Designing a nanobody against the flagellar export chaperone FliS

Target, FliS from Actinomycetes: MNANVRQTYLGASVTTASPERLVVMLYQRLVLDLQRGRDAQAAGEREAAHTHLLHAQDIVMELRTSLRTDAWSGALALASLYDWMHTQLVLANTRCDVAMTEHVLALAEQLCDTWREAALQAAG

Starting nanobody, numbered sequentially along the chain: EVQLVESGGGLVQPGGSLRLSCAASGFTVSVALISWVRQAPGKGLEWIGRIWFEGDTDYNPSLKSLVTISRDNSKNTLYLQMNSLRAEDTATYYCARENVYSGRMDYWGQGTTVTVSS

The two are predicted to dock like this:
């Protein structure tokens, strides 16, 4: 591929150079969705809670389906965590259970921090 | 199963406009990073632009004034609006999903062919 095509491909090249950044961005939106879902559940705003928690479920599924379980040593365990998170979010939504939402939120925050830390170490 | 299906290609005259569609299934477009890419005959791939899961768009600077990417979340579909088409815009146009872990395009559509000819 010649230099002109590489320059035209700038977005893809940047994306390839920092994959952990993309995962962190998706986790940040997941955290936001879970915060909004929790707050809506606590306020009795069921339609808003449903909207936010469905979007959170879609994010967990995107993270899950993008994950190759043979890509690194922790990938299989992470796949299991995503499967668990998805199940918990479905139940949190159907049961209107703020505490379940808060548990998934805490895990999402920890995973976001873990991915940010891994990105810093991979850069070294 | 993740699938992307492009449509809307065809023959158009120079100066014309065309809107391409990318219907997605097996994932939700509003939580994904999806790009439009084209390949002119005998040439390499050229990235056109990307829509982020929040809806923000990034464009190839050389094409920014000529193209617009949009999304209809209710139809799980993306669009590429192209204006003021030139012969050099003749290409096969693809939509592709970026993998958030690797940053590579992991799923591609079959492509739709646009021919700009007088």
């Amino acid at each position: 591929m010649n230099a002109n095509v590489r320059q035209t491909y700038l977005g893809a090249s940047v994306t390839t150079a920092s994959p952990e950044r993309l995962v962190v961005m998706l986790y940040q939106r997941l955290v936001l969705d879970l915060q909004r879902g929790r707050d809506a559940q606590a306020a009795g705003e069921r339609e808003a809670a449903h909207t936010h928690l469905l979007h959170a479920q879609d994010i967990v599924m995107e993270l899950r389906t993008s994950l190759r379980t043979d890509a690194w040593s922790g990938a299989l365990a992470l796949a299991s965590l995503y499967d668990w998170m998805h199940t918990q979010l479905v139940l949190a939504n159907t049961r209107c259970d703020v505490a379940m939402t808060e548990h998934v939120l805490a895990l999402a925050e920890q995973l976001c921090d873990t991915w940010r830390e891994a990105a810093l170490q991979a850069a070294g | 199963e993740v699938q992307l299906v492009e449509s809307g290609g065809g023959l158009v005259q120079p100066g014309g406009s065309l809107r391409l569609s990318c219907a997605a299934s097996g994932f939700t477009v509003s939580v994904a990073l999806i790009s439009w890419v084209r390949q002119a005959p005998g040439k390499g791939l050229e990235w056109i632009g990307r829509i982020w899961f929040e809806g923000d768009t990034d464009y190839n600077p050389s094409l920014k004034s000529l193209v617009t990417i949009s999304r209809d979340n209710s139809k799980n579909t993306l669009y590429l609006q192209m204006n003021s088409l030139r012969a050099e815009d003749t290409a096969t146009y693809y939509c592709a999903r970026e993998n958030v872990y690797s940053g590579r395009m992991d799923y591609w559509g079959q492509g739709t062919t646009v021919t700009v000819s007088s």

Every structure and binding outcome described here is computed rather than measured.

1. With E to Q at position 98 and R to E at position 104, predicted binding appears enhanced. Both lie in the binder's CDR3 loop. E98 has no lasting contact, whereas Q98 rests against target L22, and position 104 gives up a faint touch on target T16. A neutral amide may suit the neighbourhood of a leucine better than a charge does, but the pose also shifts and neither change is tested alone. This design becomes the incumbent.

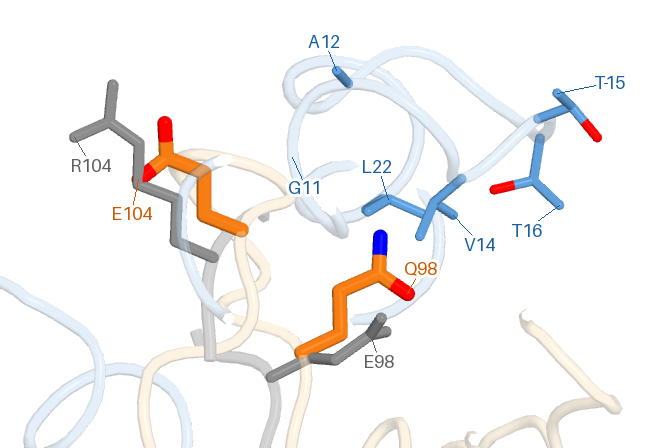
Positions 98 (E to Q) and 104 (R to E) near target T16 and L22, with old side chains gray, new ones orange and target residues blue. These views use one predicted model apiece and draw its polar contacts as dashes; the text follows the consensus of the predictions, so the two can differ.

2. The mutant with A to K at position 32 and R to Q at position 97 is expected to bind less avidly than the incumbent. The salt bridge to target E62 passes from R97 in CDR3 to K32 in CDR1, leaving Q97 without a partner. Binder R50 also loses its hydrogen bond to target T16. Supplying the charge from another loop apparently does not compensate, and the incumbent stays.

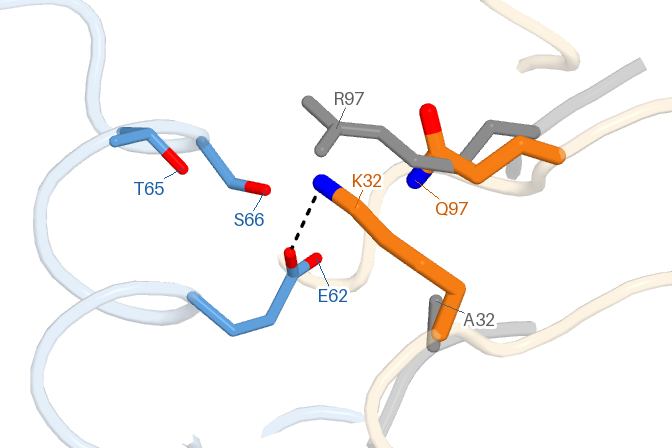
Positions 32 (A to K) and 97 (R to Q) near target E62, T65 and S66.

3. If you change V to G at position 31 and V to L at position 100, predicted binding drops sharply. In the incumbent, V31 lies against target H55, D58, I59 and E62, and V100 against target L22, V23 and L26. The variant cannot be placed reliably, so we can only infer that glycine removes useful packing or that leucine fits poorly. Both valines stay.

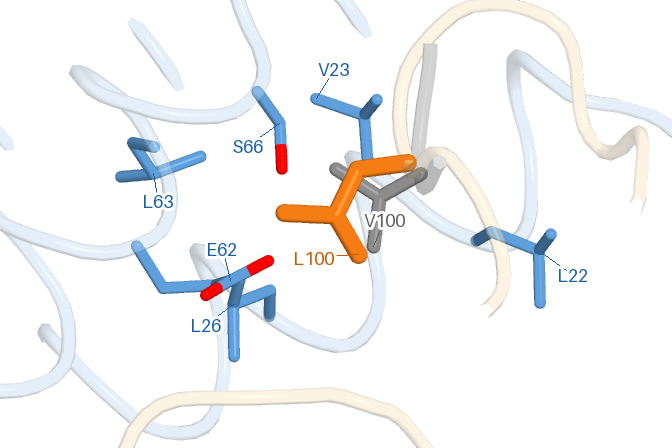
Position 100 (V to L) near target L22, V23 and L26.

4. Swapping S to T at position 30 and Y to R at position 101 is predicted to leave a far weaker binder. S30 only grazes target H55, but Y101 nestles among target V23, L63, S66, L67 and W115, hydrogen bonding to Y82 and the L63 backbone. No dependable pose emerges, plausibly because a charged arginine suits this largely nonpolar pocket badly. Both changes are dropped.

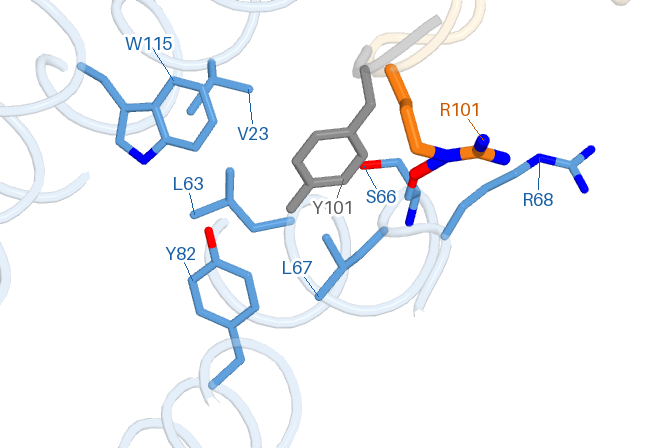
Position 101 (Y to R) near target L63, Y82 and W115.

5. Against the incumbent, V to W at position 100 with Y to N at position 101 is predicted to give a much poorer binder. W100 spreads over target L22, M25, L26 and E62, while N101 keeps only target S66. The pose moves, and binder T28, V31 and W52 lose contacts. Bulk next door seems unable to make up for a vacated pocket, and the incumbent stands.

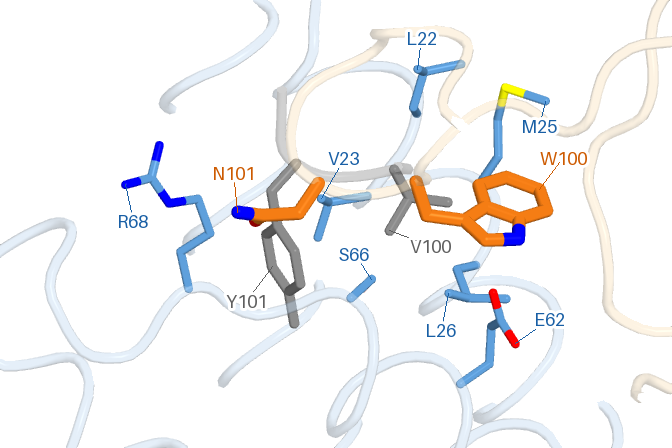
Positions 100 (V to W) and 101 (Y to N) near target L22, L26 and S66.

6. The variant with T to S at position 28, Q to H at 98, N to S at 99 and E to G at 104 behaves in the prediction as a compromised binder. S28 still meets target D58, and position 104 remains unengaged. However, H98 loses the packing on target L22, and S99 lacks the hydrogen bond to the target S66 backbone. These losses may explain the decline. Nothing is kept.

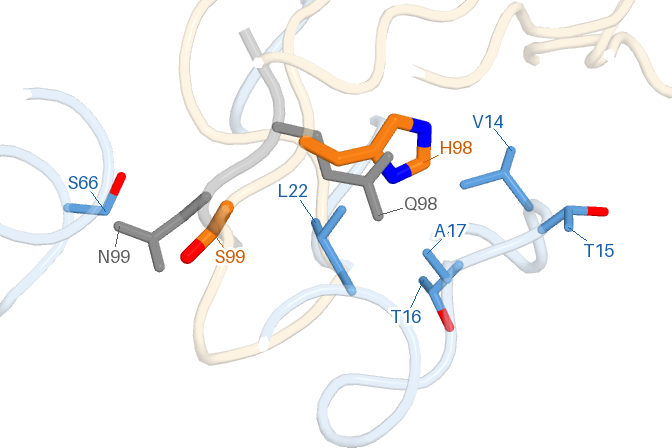
Positions 98 (Q to H) and 99 (N to S) near target T16, L22 and S66.

7. With T to N at position 28, R to Q at 50 and F to Y at 53, modelled binding appears diminished. N28 hydrogen bonds to target D58, and Y53 preserves the contact with target L26. The clearest loss is in CDR2, where the shorter Q50 gives up arginine's hydrogen bond and packing with target T16, so reach may matter there. The incumbent remains.

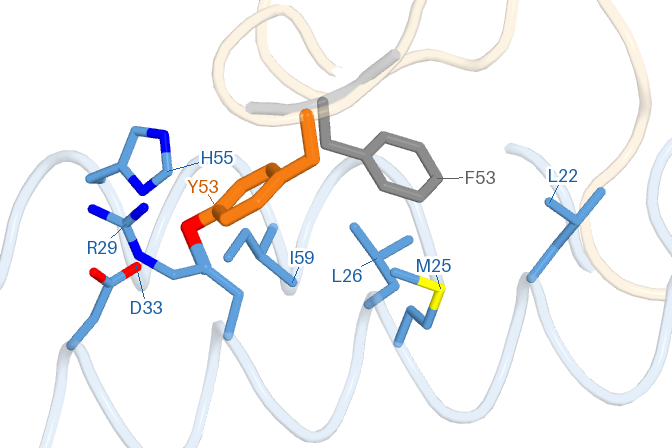
Position 53 (F to Y) near target M25, L26 and R29.

8. The mutant with W to M at position 52, Y to T at 101 and D to N at 106 is expected to bind less tightly than the incumbent. W52 covers target T16, L22 and M25, whereas M52 merely brushes M25. T101 hydrogen bonds to the target S66 backbone but loses tyrosine's pocket contacts, and position 106 stays peripheral. New contacts from binder T28, S30 and N99 seemingly cannot replace the aromatic rings, and the changes are discarded.

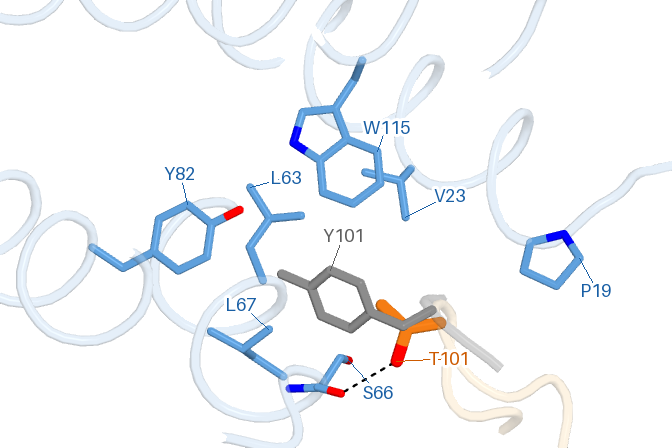
Position 101 (Y to T) near target S66, Y82 and W115.

9. If you change F to M at position 53 and E to F at position 54, predicted binding goes up. M53 reaches target L22 as well as L26. F54 trades a salt bridge with target R29 for packing across L26, R29, H55 and I59, suggesting that this helical surface rewards nonpolar coverage. The pose shifts, and binder R97 gains a hydrogen bond to target T65. Both changes carry forward.

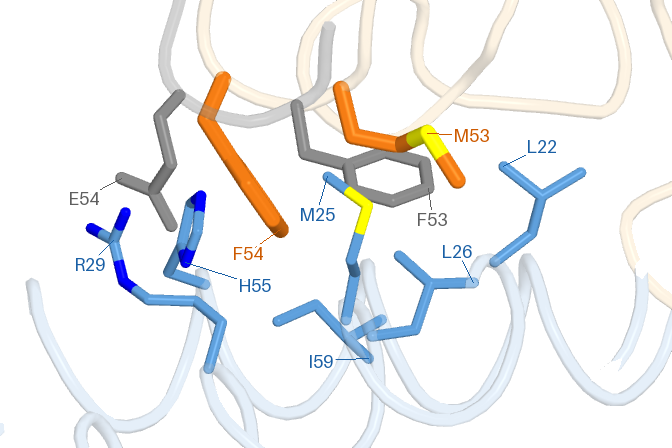
Positions 53 (F to M) and 54 (E to F) near target L22, L26 and R29.

10. Swapping T to S at position 28, R to Y at 97 and G to L at 103 is predicted to leave a roughly equal binder. Y97 replaces the salt bridge to target E62 with packing and hydrogen bonds to E62 and S66, and L103 reaches target P19 and L22. Meanwhile the pose shifts, S28 lacks the hydrogen bond to target D58, and binder F54 leaves target H55 and I59. Gains and losses may cancel, and the incumbent is retained.

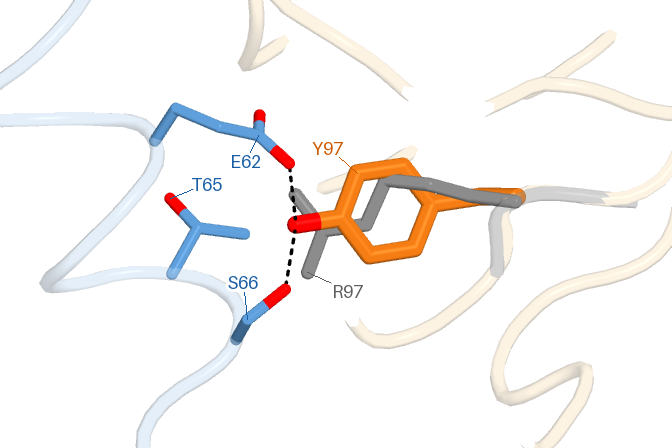
Position 97 (R to Y) near target E62, T65 and S66.

11. Against the incumbent, W to Y at position 52, D to E at binder position 58 and R to Y at 97 are predicted to give a better binder. Y52 keeps target A17 and L22 but loses M25, while E58 scarcely reaches target T15. Y97 again hydrogen bonds to target E62 and S66. In the shifted pose, the binder's V100 backbone bonds to target S66, and binder E104 forms a salt bridge with target R68. This wider polar network may account for the gain, and all three changes are adopted.

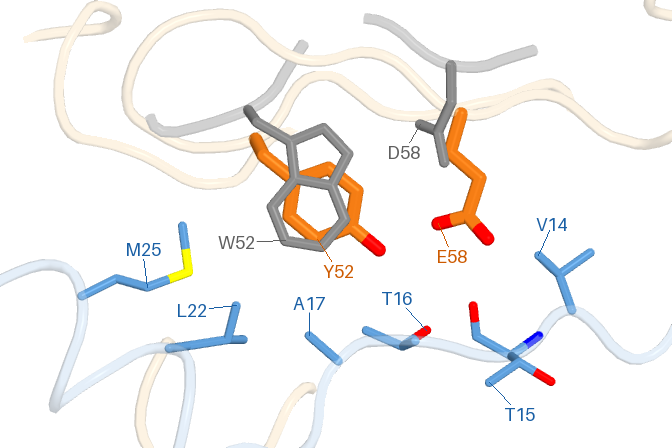
Binder positions 52 (W to Y) and 58 (D to E) near target T15, A17 and L22.

12. The variant with T to S at position 28, N to S at 99, G to L at 103 and D to M at 106 behaves in the prediction as an improved binder. Both serines preserve their predecessors' contacts. L103 lies against target T15 and P19, where glycine offers nothing, and M106 exchanges a salt bridge with target R68 for packing on S66 and R68. Binder E104 and W108 also gain contacts with target L10 and Y9, respectively. Added nonpolar contact is a likely explanation, and this becomes the incumbent.

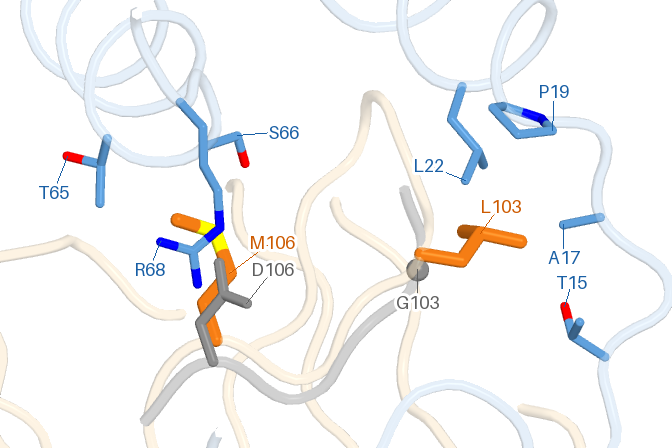
Positions 103 (G to L) and 106 (D to M) near target P19, S66 and R68.

13. With Y to I at position 101, E to Y at 104 and Y to F at 107, computed binding appears greatly diminished. Isoleucine lacks the ring and hydroxyl that Y101 uses in its pocket, and Y104 cannot form the salt bridge to target R68. Y107 has only a glancing contact with target T65 to lose. Without a trustworthy pose, these explanations remain inferences. The incumbent holds.

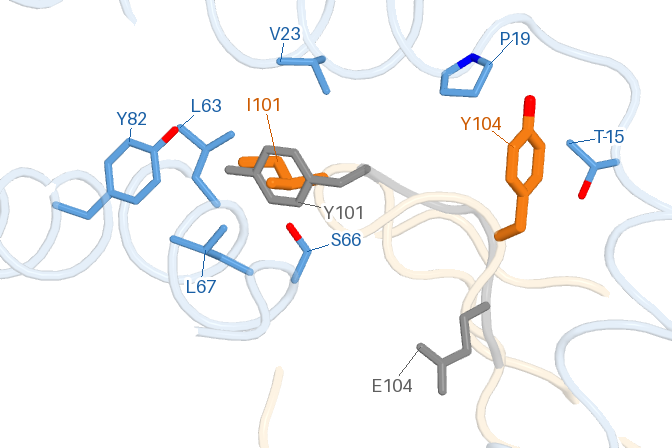
Positions 101 (Y to I) and 104 (E to Y) near target P19, L63 and Y82.

14. The mutant with Y to R at position 97 and M to E at position 106 is expected to bind less avidly than the incumbent. R97 restores the salt bridge to target E62 and hydrogen bonds to T65 and S66, but packs only against T65. E106 hardly meets target S66 and R68. Charge seems a poor substitute for close packing here, and neither change is kept.

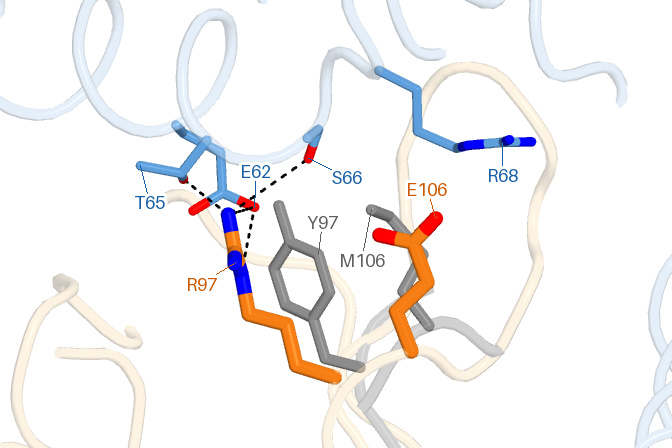
Positions 97 (Y to R) and 106 (M to E) near target E62, S66 and R68.

15. If you change A to H at position 32 and Y to F at position 97, predicted binding goes down. F97 still lies against target T65 and S66 but, lacking the hydroxyl, loses the hydrogen bonds to E62 and S66. H32 bonds to target E62 instead, while binder V31 loses that residue and binder E104 loses target L10. The hydroxyl probably matters, although a larger residue at 32 could also be responsible. Both changes are rejected.

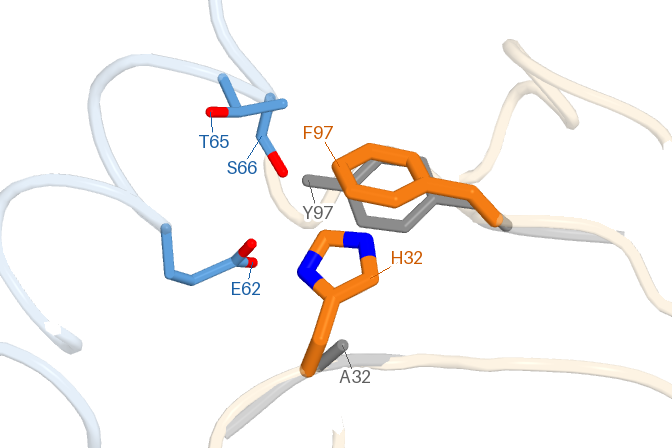
Positions 32 (A to H) and 97 (Y to F) near target E62, T65 and S66.

The best design comes from step 12, includes the changes of steps 1, 9 and 11, and is predicted to bind far better than the start, with a confidently modelled interface.

Final sequence: EVQLVESGGGLVQPGGSLRLSCAASGFSVSVALISWVRQAPGKGLEWIGRIYMFGDTEYNPSLKSLVTISRDNSKNTLYLQMNSLRAEDTATYYCAYQSVYSLEMMYWGQGTTVTVSS

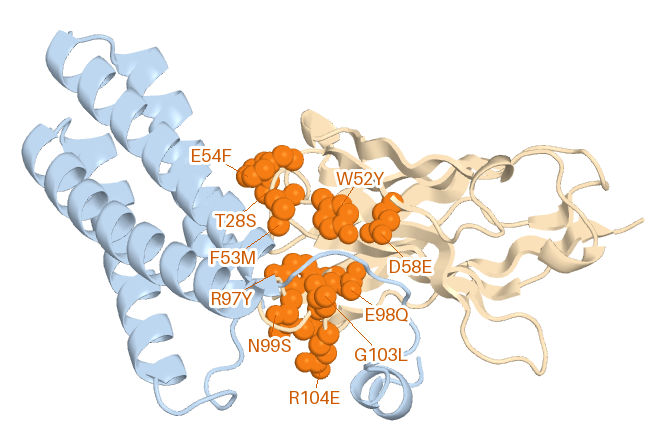
The final complex, with the target pale blue, the binder pale orange and side chains that differ from the start as orange spheres.

The predictions favor an interface built around the binder's CDR3. They favor tyrosine at 101, filling the pocket by target L63, Y82 and W115, and tyrosine at 97, combining packing with hydrogen bonds to target E62 and S66. Compact valines at 31 and 100 suit the helical surfaces, while binder Y52, M53 and F54 cover the target from L22 to R29. Nonpolar side chains at 103 and 106 extend the contact, and binder R50 and E104 supply polar links to target T15 and R68, respectively.

Because the changes come in groups, each preference is an inference. With that caution, the predictions argue against replacing Y101, shortening R50, or enlarging position 32 while removing the polar contacts of 97. They also discourage keeping a salt bridge for its own sake, since the favored design has uncharged side chains that pack against the target at 54, 97 and 106.